# Tuning a Helical Minibinder Against a GspE N-Terminal Domain Protein

The starting design was a 63-residue minibinder that rested its third and fourth helices against a bacterial target, a type II secretion system protein GspE N-terminal domain-containing protein.

Target sequence: MMSEQIGRILIRKKIISEADLKAAMERQQQEPGKYLGQILCEMGFPQSRIVRAIFSNNKRKRIGEILVDRGALAQETLDEYLLEQQALKKKGVYVPLGTLLVQRKIVSGENYLSALSAHFSMPVVSLVDCRASAALQRQIGEAFAARNRIVVLKSSPRQLTVAVAQPDPVVFEQLEKAMPKGKSILFCLAPPAAIESCLDRVYDPFNKNSLLY

Starting binder: SKEELKALLDDKEFLKLLANDPELMMEFVDAVAKEAGYSEYDEDEFQEMVFRKVLKVAEEEAQ

The two are predicted to dock like this:
Amino acid sequence: MMSEQIGRILIRKKIISEADLKAAMERQQQEPGKYLGQILCEMGFPQSRIVRAIFSNNKRKRIGEILVDRGALAQETLDEYLLEQQALKKKGVYVPLGTLLVQRKIVSGENYLSALSAHFSMPVVSLVDCRASAALQRQIGEAFAARNRIVVLKSSPRQLTVAVAQPDPVVFEQLEKAMPKGKSILFCLAPPAAIESCLDRVYDPFNKNSLLY
Amino acid sequence: SKEELKALLDDKEFLKLLANDPELMMEFVDAVAKEAGYSEYDEDEFQEMVFRKVLKVAEEEAQ
């Protein structure tokens, strides 16, 4: 999603001002590898509000259409799985389209993650050298972090940085409400399997991974 | 119908479903707004109300 398009959505929803957008775009020129939404979060705007605005924009591309545009999914295949999703909904089974596509191995987890990153203006982080610790996890509550598959990567007086598998505005708002005044959260996307591996290393580094078989 | 769709907001199991599926939550908001003929402002107000109901259920489940 183009930065100007995201900025216009956010102004229309009264989340940012024209001045805020101008400042964010000037920063983006100095940091061309960052998404506008990432810069706005660094400026103190809540990620949950940004993600909700993107989700609510019916006239914007959905994740399936983004995958087709990126060449990760054929349009015919998208149409087939939209029909399957609809059939499941009629039976009372609700599966998000992206989840269905990855579970059925129609789209790789990497291509799905890249599409989510572009669509929601969220950075992707590598967890190969994950330095998470139980102490970091306690900053958001270890049970909450485990249940929602959240890894705390770093903490400073003004910002907590976390990794998540998907944008989830309900979870994001729960965390944002829990932060002290003046402390923001930066949400980064990471593969679900990498998050699981990092969490396993944090809580039982000896033989936990071998025992999970 | 609008009345049938709005009645789902009293169904905690439906709200839990929305808490786990943001796209479904937005589809629900859009469906109600279309059936009710909401203006852009009224749709935004409705969306916020739905989000707050869903958030409340999600917070209760976390306890």

On helix 3, Pro22 and Met26 lay against target Phe55, while Glu27 and Asp30 paired with target Lys89 and Arg62. On helix 4, Glu40, Asp44, Glu48 and Glu59 formed salt bridges with target Arg12, Lys13, Arg52 and Lys177, respectively. The binder's Phe51, Arg52 and Leu55 gathered around target Glu173.

All structures were computed, and each substitution's effect was inferred from the predicted interface rather than measured. Every round modified the best binder so far, called the incumbent.

## Round 1

Gln47→Glu altered a helix 4 residue that only grazed target Arg52 and Ser56. Benchmarked against the start, the variant ranked far higher for predicted binding and became the incumbent. Glu47 formed salt bridges with target Lys13 and Arg52 and a hydrogen bond with Ser56. A negative charge, added with little change in size, probably suited this basic patch.

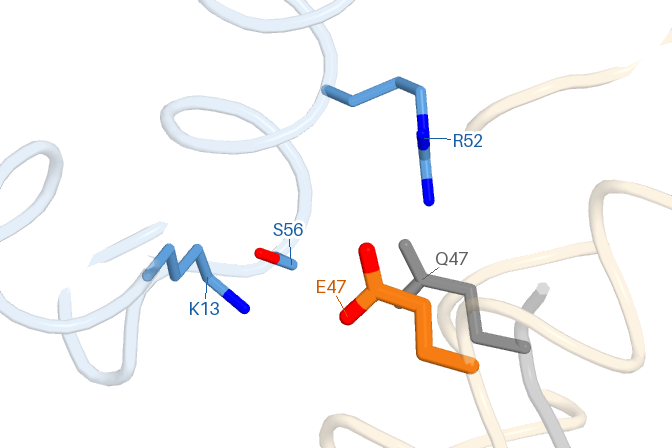
Gln47→Glu, with the old side chain in gray, the new one in orange, and target Lys13, Arg52 and Ser56 in blue. Here and below, any dashes link polar atoms that lie close in one sampled model; some don't hold up in repeat predictions, and the text doesn't count them.

## Round 2

Leu55→Lys replaced a helix 4 side chain that rested on target Glu173. Bearing this substitution, the binder was predicted to bind far less strongly. It could not be placed reliably on the target. Despite the nearby acid, the position may need nonpolar packing more than a complementary charge.

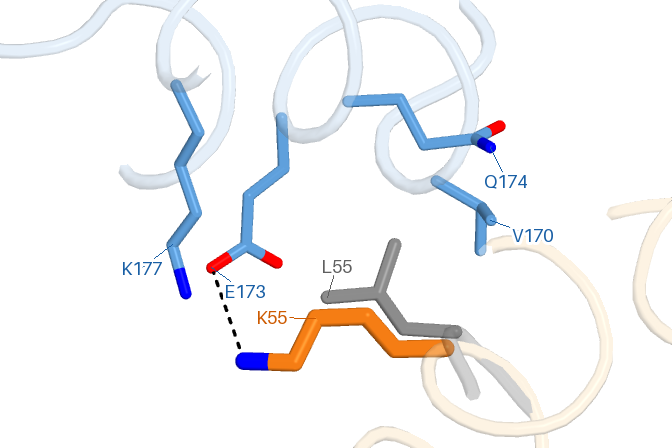
Leu55→Lys with target Val170, Glu173, Gln174 and Lys177.

## Round 3

Leu24→Ala shortened a helix 3 residue with no consistent target contact. The variant was a comparable predicted hit to the incumbent and was not kept. Ala24 also lacked a partner. Glu23 lost contact with target Phe55, and Glu47 its bridge to target Arg52, apparently at little cost.

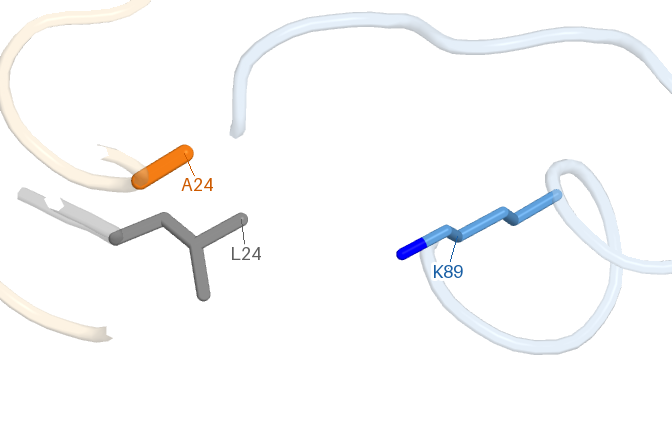
Leu24→Ala with target Lys89.

## Round 4

Asp30→Asn, Leu55→Ala and Glu59→Ala came together. In the incumbent, Asp30 and Glu59 paired with target Arg60 and Lys177, and Leu55 met target Glu173. Per the model, the combination probably impaired recognition. Asn30 hydrogen-bonded to target Asn58, both alanines made only glancing contact, and Glu47 lost its bridge to target Arg52. Lost charge pairing and thinner packing could each have contributed.

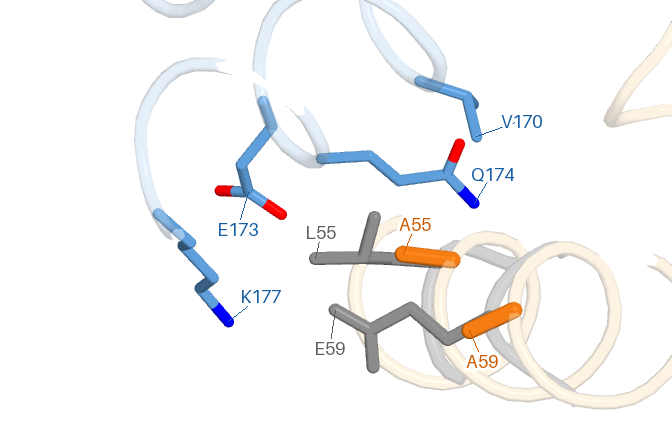
Leu55→Ala and Glu59→Ala with target Val170, Glu173, Gln174 and Lys177.

## Round 5

Leu55→Ile exchanged the leucine lying on target Glu173 for its isomer. With this substitution, the complex was expected to be less stable. Ile55 touched both target Val170 and Glu173, so the contacts did not explain the decline. Branching closer to the backbone may have suited the helix less well.

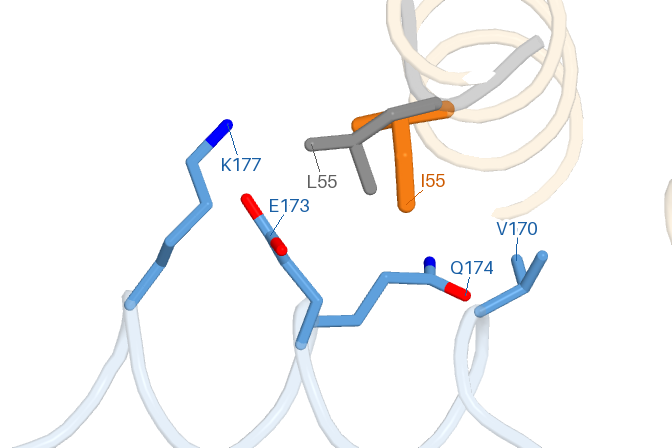
Leu55→Ile with target Val170, Glu173, Gln174 and Lys177.

## Round 6

Phe51→Glu replaced a helix 4 ring nestled among target Arg52, Pro169, Val170 and Glu173. Against the incumbent, the variant ranked far lower for predicted binding. No dependable binding arrangement emerged. Glutamate probably sacrificed the ring's packing while bringing a like charge close to target Glu173.

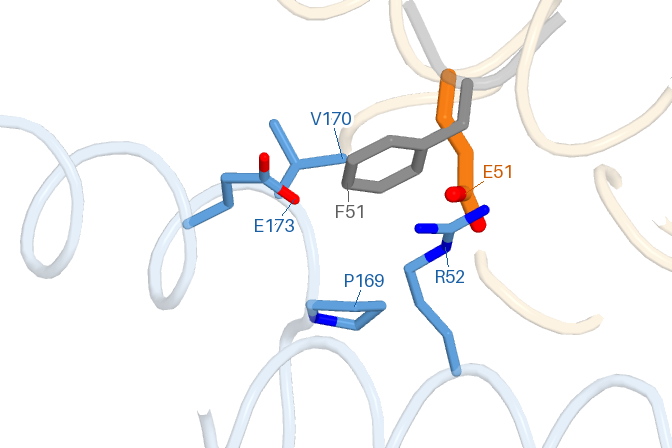
Phe51→Glu, laid onto the incumbent's pose, with target Arg52, Pro169, Val170 and Glu173.

## Round 7

Phe51→Met put a flexible, nonpolar chain in place of the ring among those same four target residues. Bearing methionine, the binder was modelled as binding far less strongly. Its placement was again uncertain, suggesting that hydrophobicity alone could not replace a flat, rigid ring.

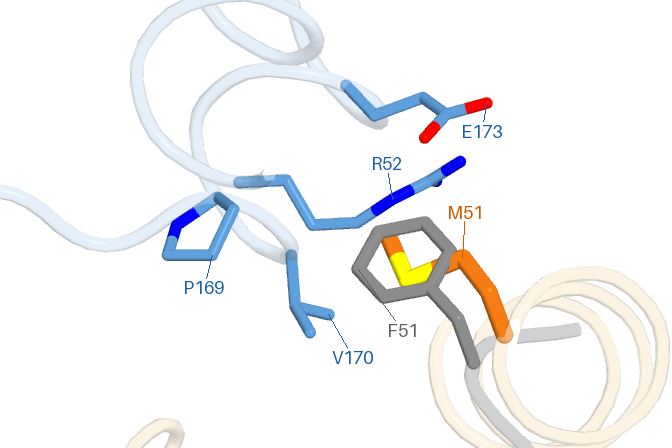
Phe51→Met with target Arg52, Pro169, Val170 and Glu173.

## Round 8

Pro22→Gln, Met26→Ile and Asp30→Tyr altered helix 3. Pro22 had touched target Phe55 and Pro169, Met26 target Phe55 and Ser56, and Asp30 target Arg60. This binder was a weaker predicted hit than the incumbent. Gln22 kept both partners, but Ile26 lost target Ser56, and Tyr30 gave up the salt bridge to merely brush target Lys59. Glu47's bridge to target Arg52 also disappeared. No single substitution could be blamed.

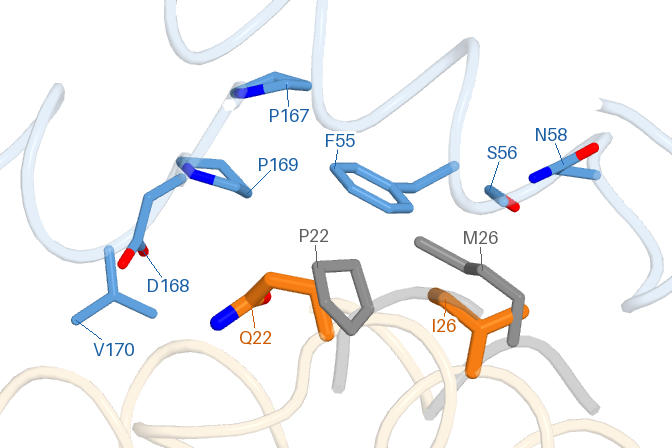
Met26→Ile and Pro22→Gln with target residues including Phe55, Ser56 and Pro169.

## Round 9

Glu59→Leu removed the helix 4 carboxylate paired with target Lys177. Per the model, this probably impaired recognition severely. Leu59 leaned on target Gln174, and Leu55 gained contact with target Lys177, but this packing seemed a poor exchange for the salt bridge.

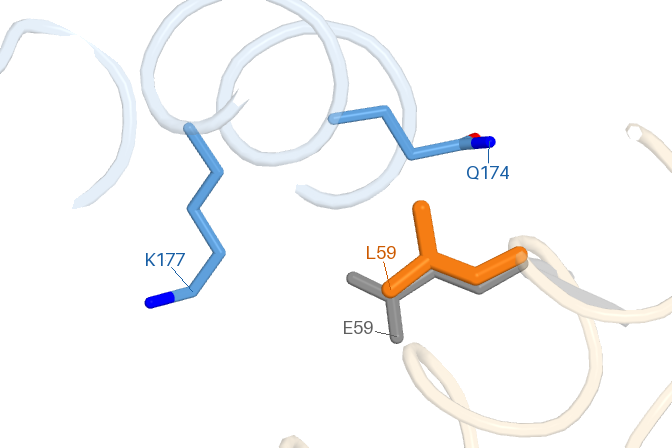
Glu59→Leu with target Gln174 and Lys177.

## Round 10

Asn20→Met changed a helix 2 residue that had no lasting target contact. Once the binder acquired methionine, the complex was predicted to be more stable, and the variant became the incumbent. Met20 made no lasting contact either, leaving the gain unexplained. An effect on the binder's own fold was possible.

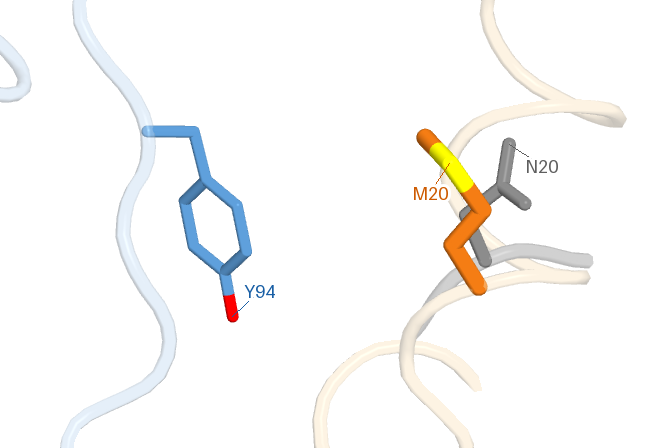
Asn20→Met with target Tyr94.

## Round 11

Pro22→Asp, Lys34→Trp and Glu40→Tyr were combined. Pro22 had rested on target Phe55 and Pro169, Lys34 had sat near the similarly charged target Arg60, and Glu40 had paired with target Arg12. Benchmarked against the incumbent, the variant ranked far lower for computed binding. It found no reliable pose. A charge against a nonpolar patch, a bulky tryptophan and a lost salt bridge were all plausible causes.

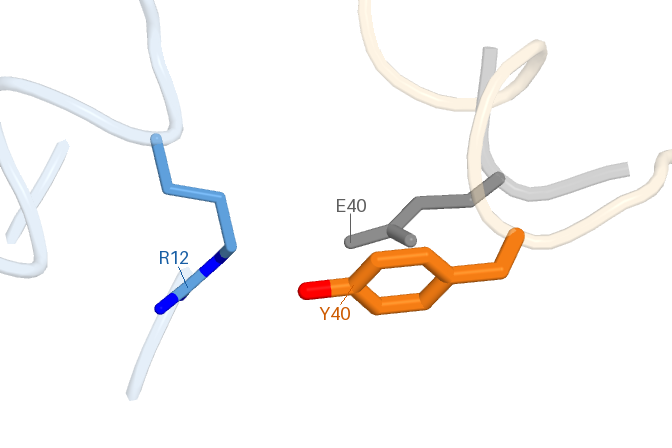
Glu40→Tyr, laid onto the incumbent's pose, with target Arg12.

## Round 12

This round introduced Asp21→Asn, Met25→Leu and Glu47→Met. Loop residue Asp21 had hydrogen-bonded to target Tyr94, Met25 had skimmed target Val170, and Glu47 had engaged target Lys13 and Ser56. Bearing all three, the binder was predicted to bind far less strongly. Its pose shifted, Asn21 and Leu25 lacked steady partners, and Met47 simply lay against target Ser56. The lost polar interactions probably mattered, though their effects could not be separated.

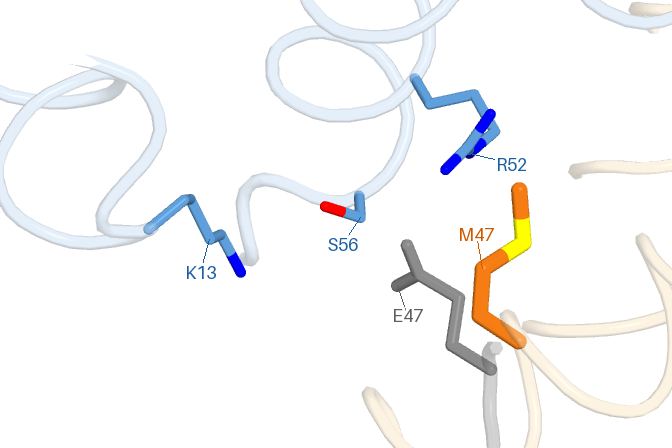
Glu47→Met with target Lys13, Arg52 and Ser56.

## Round 13

Pro22→Ile, Asp30→Tyr and Tyr41→Glu arrived together. Pro22 had contacted target Phe55 and Pro169, Asp30 had paired with target Arg60, and Tyr41 had no regular partner. The variant was a stronger predicted hit and became the incumbent. Ile22 kept proline's partners and Tyr30 lay against target Arg60, although Glu47 lost its bridge to target Lys13. Better helix 3 packing may have helped, but no substitution was isolated, and Tyr30 had also appeared in the weaker variant of round 8.

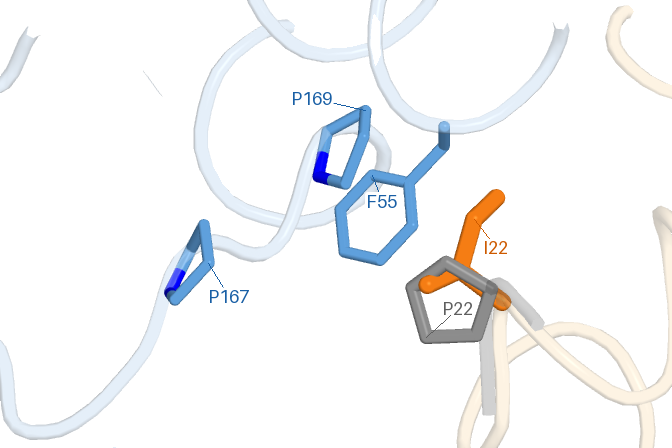
Pro22→Ile with target Phe55, Pro167 and Pro169.

## Round 14

Asp44→Ile, Phe51→Leu and Leu55→Gly altered helix 4. Asp44 had paired with target Lys13, Phe51 had occupied its site beside target Pro169, and Leu55 had rested on target Glu173. Per the model, recognition probably suffered greatly. No trustworthy pose remained. Lost charge, reduced packing and glycine's tendency to loosen helices could all have played a part.

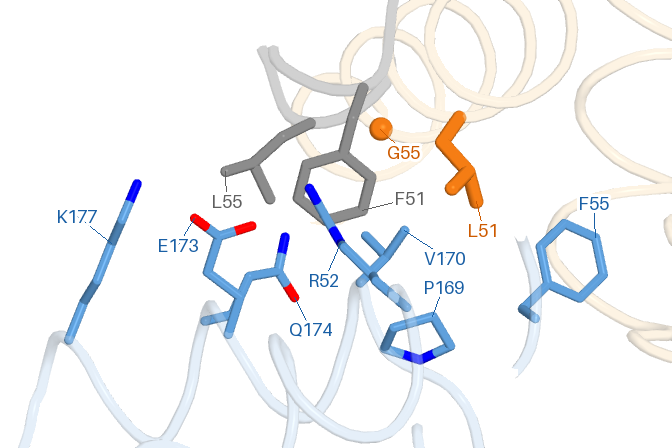
Phe51→Leu and Leu55→Gly with target residues including Arg52, Pro169, Val170 and Glu173.

## Round 15

Phe51→Trp enlarged the ring contacting target Arg52, Pro169, Val170 and Glu173. With tryptophan, the complex was expected to be less stable. Trp51 retained only target Arg52 and Pro169. Nearby salt bridges rearranged, and the binder's Arg52 lost its pairing with target Glu173. The larger ring probably fitted imperfectly, though the penalty was milder than for methionine or glutamate.

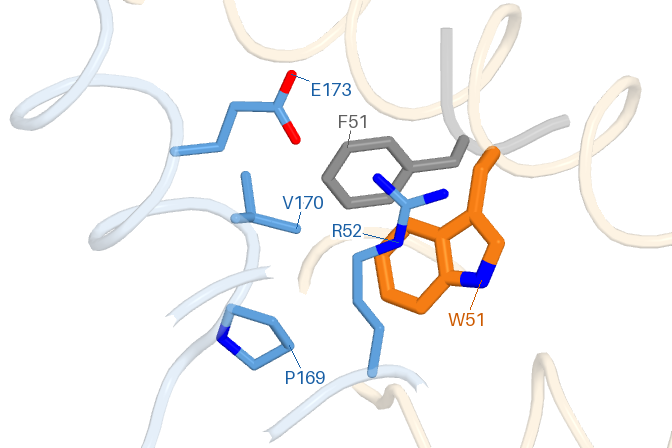
Phe51→Trp with target Arg52, Pro169, Val170 and Glu173.

## Round 16

Glu43→Leu, Glu47→His and Ala62→Gly were made together. Glu47 had bonded with target Arg52 and Ser56, whereas Glu43 only grazed target Lys59, and Ala62 target Phe144 and Arg147. Against the incumbent, the variant ranked far lower for predicted binding. Leu43 had no steady partner, His47 rested on target Arg52 without a salt bridge, and Gly62's backbone hydrogen-bonded to target Arg147. Losing the carboxylate at position 47 was a likely but unproven cause.

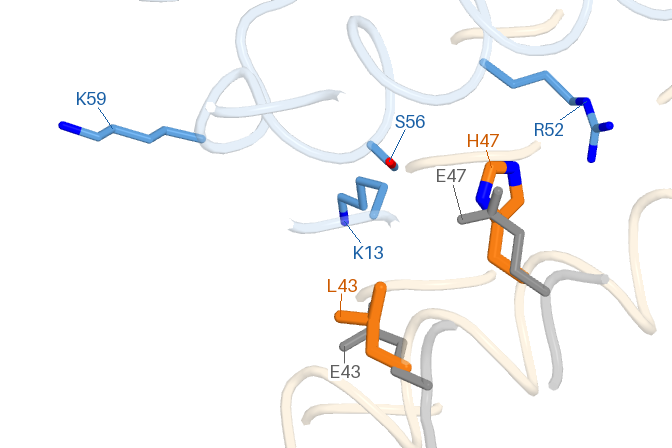
Glu47→His and Glu43→Leu with target Lys13, Arg52, Ser56 and Lys59.

## Round 17

Glu27→Met replaced a helix 3 residue now paired with target Arg62. Bearing this substitution, the binder was predicted to bind about as strongly, and the incumbent stayed. Met27 lightly touched target Lys59, Arg60 and Arg62, suggesting that the salt bridge had contributed little net benefit.

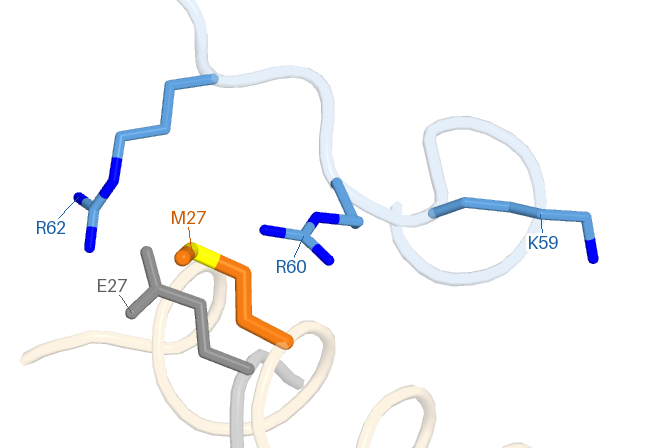
Glu27→Met with target Lys59, Arg60 and Arg62.

## What the target wants from a binder

The best design came from round 13 and ranked far above the start for predicted binding, with a confidently modelled interface. It carried Asn20→Met, Pro22→Ile, Asp30→Tyr, Tyr41→Glu and Gln47→Glu.

Final binder: SKEELKALLDDKEFLKLLAMDIELMMEFVYAVAKEAGYSEEDEDEFEEMVFRKVLKVAEEEAQ

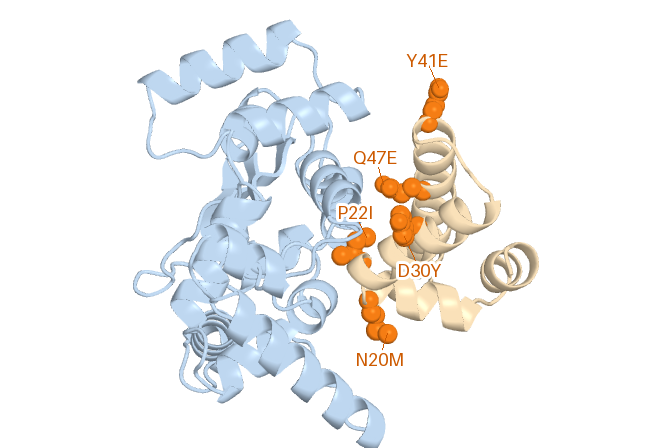
The final complex, with the target in pale blue, the binder in pale orange, and side chains that differ from the start as orange spheres.

The predictions favored an interface carried by helix 4: phenylalanine at position 51 against target Pro169 and Val170, leucine at 55 against target Glu173, glutamate at 47 near target Lys13, Arg52 and Ser56, and glutamate at 59 opposite target Lys177. Asp44 and Glu48 supplied further salt bridges, though neither was tested alone.

Elsewhere, the favored design set nonpolar Ile22 and Met26 against target Phe55 and Tyr30 against target Arg60, with their individual contributions unresolved. Methionine was preferred to asparagine at 20, while positions 24 and 27 tolerated the changes tried.

The predictions disfavored removing the acid at 47 or 59 and placing a charge at 51 or 55, where even similar hydrophobic side chains fell short of phenylalanine and leucine.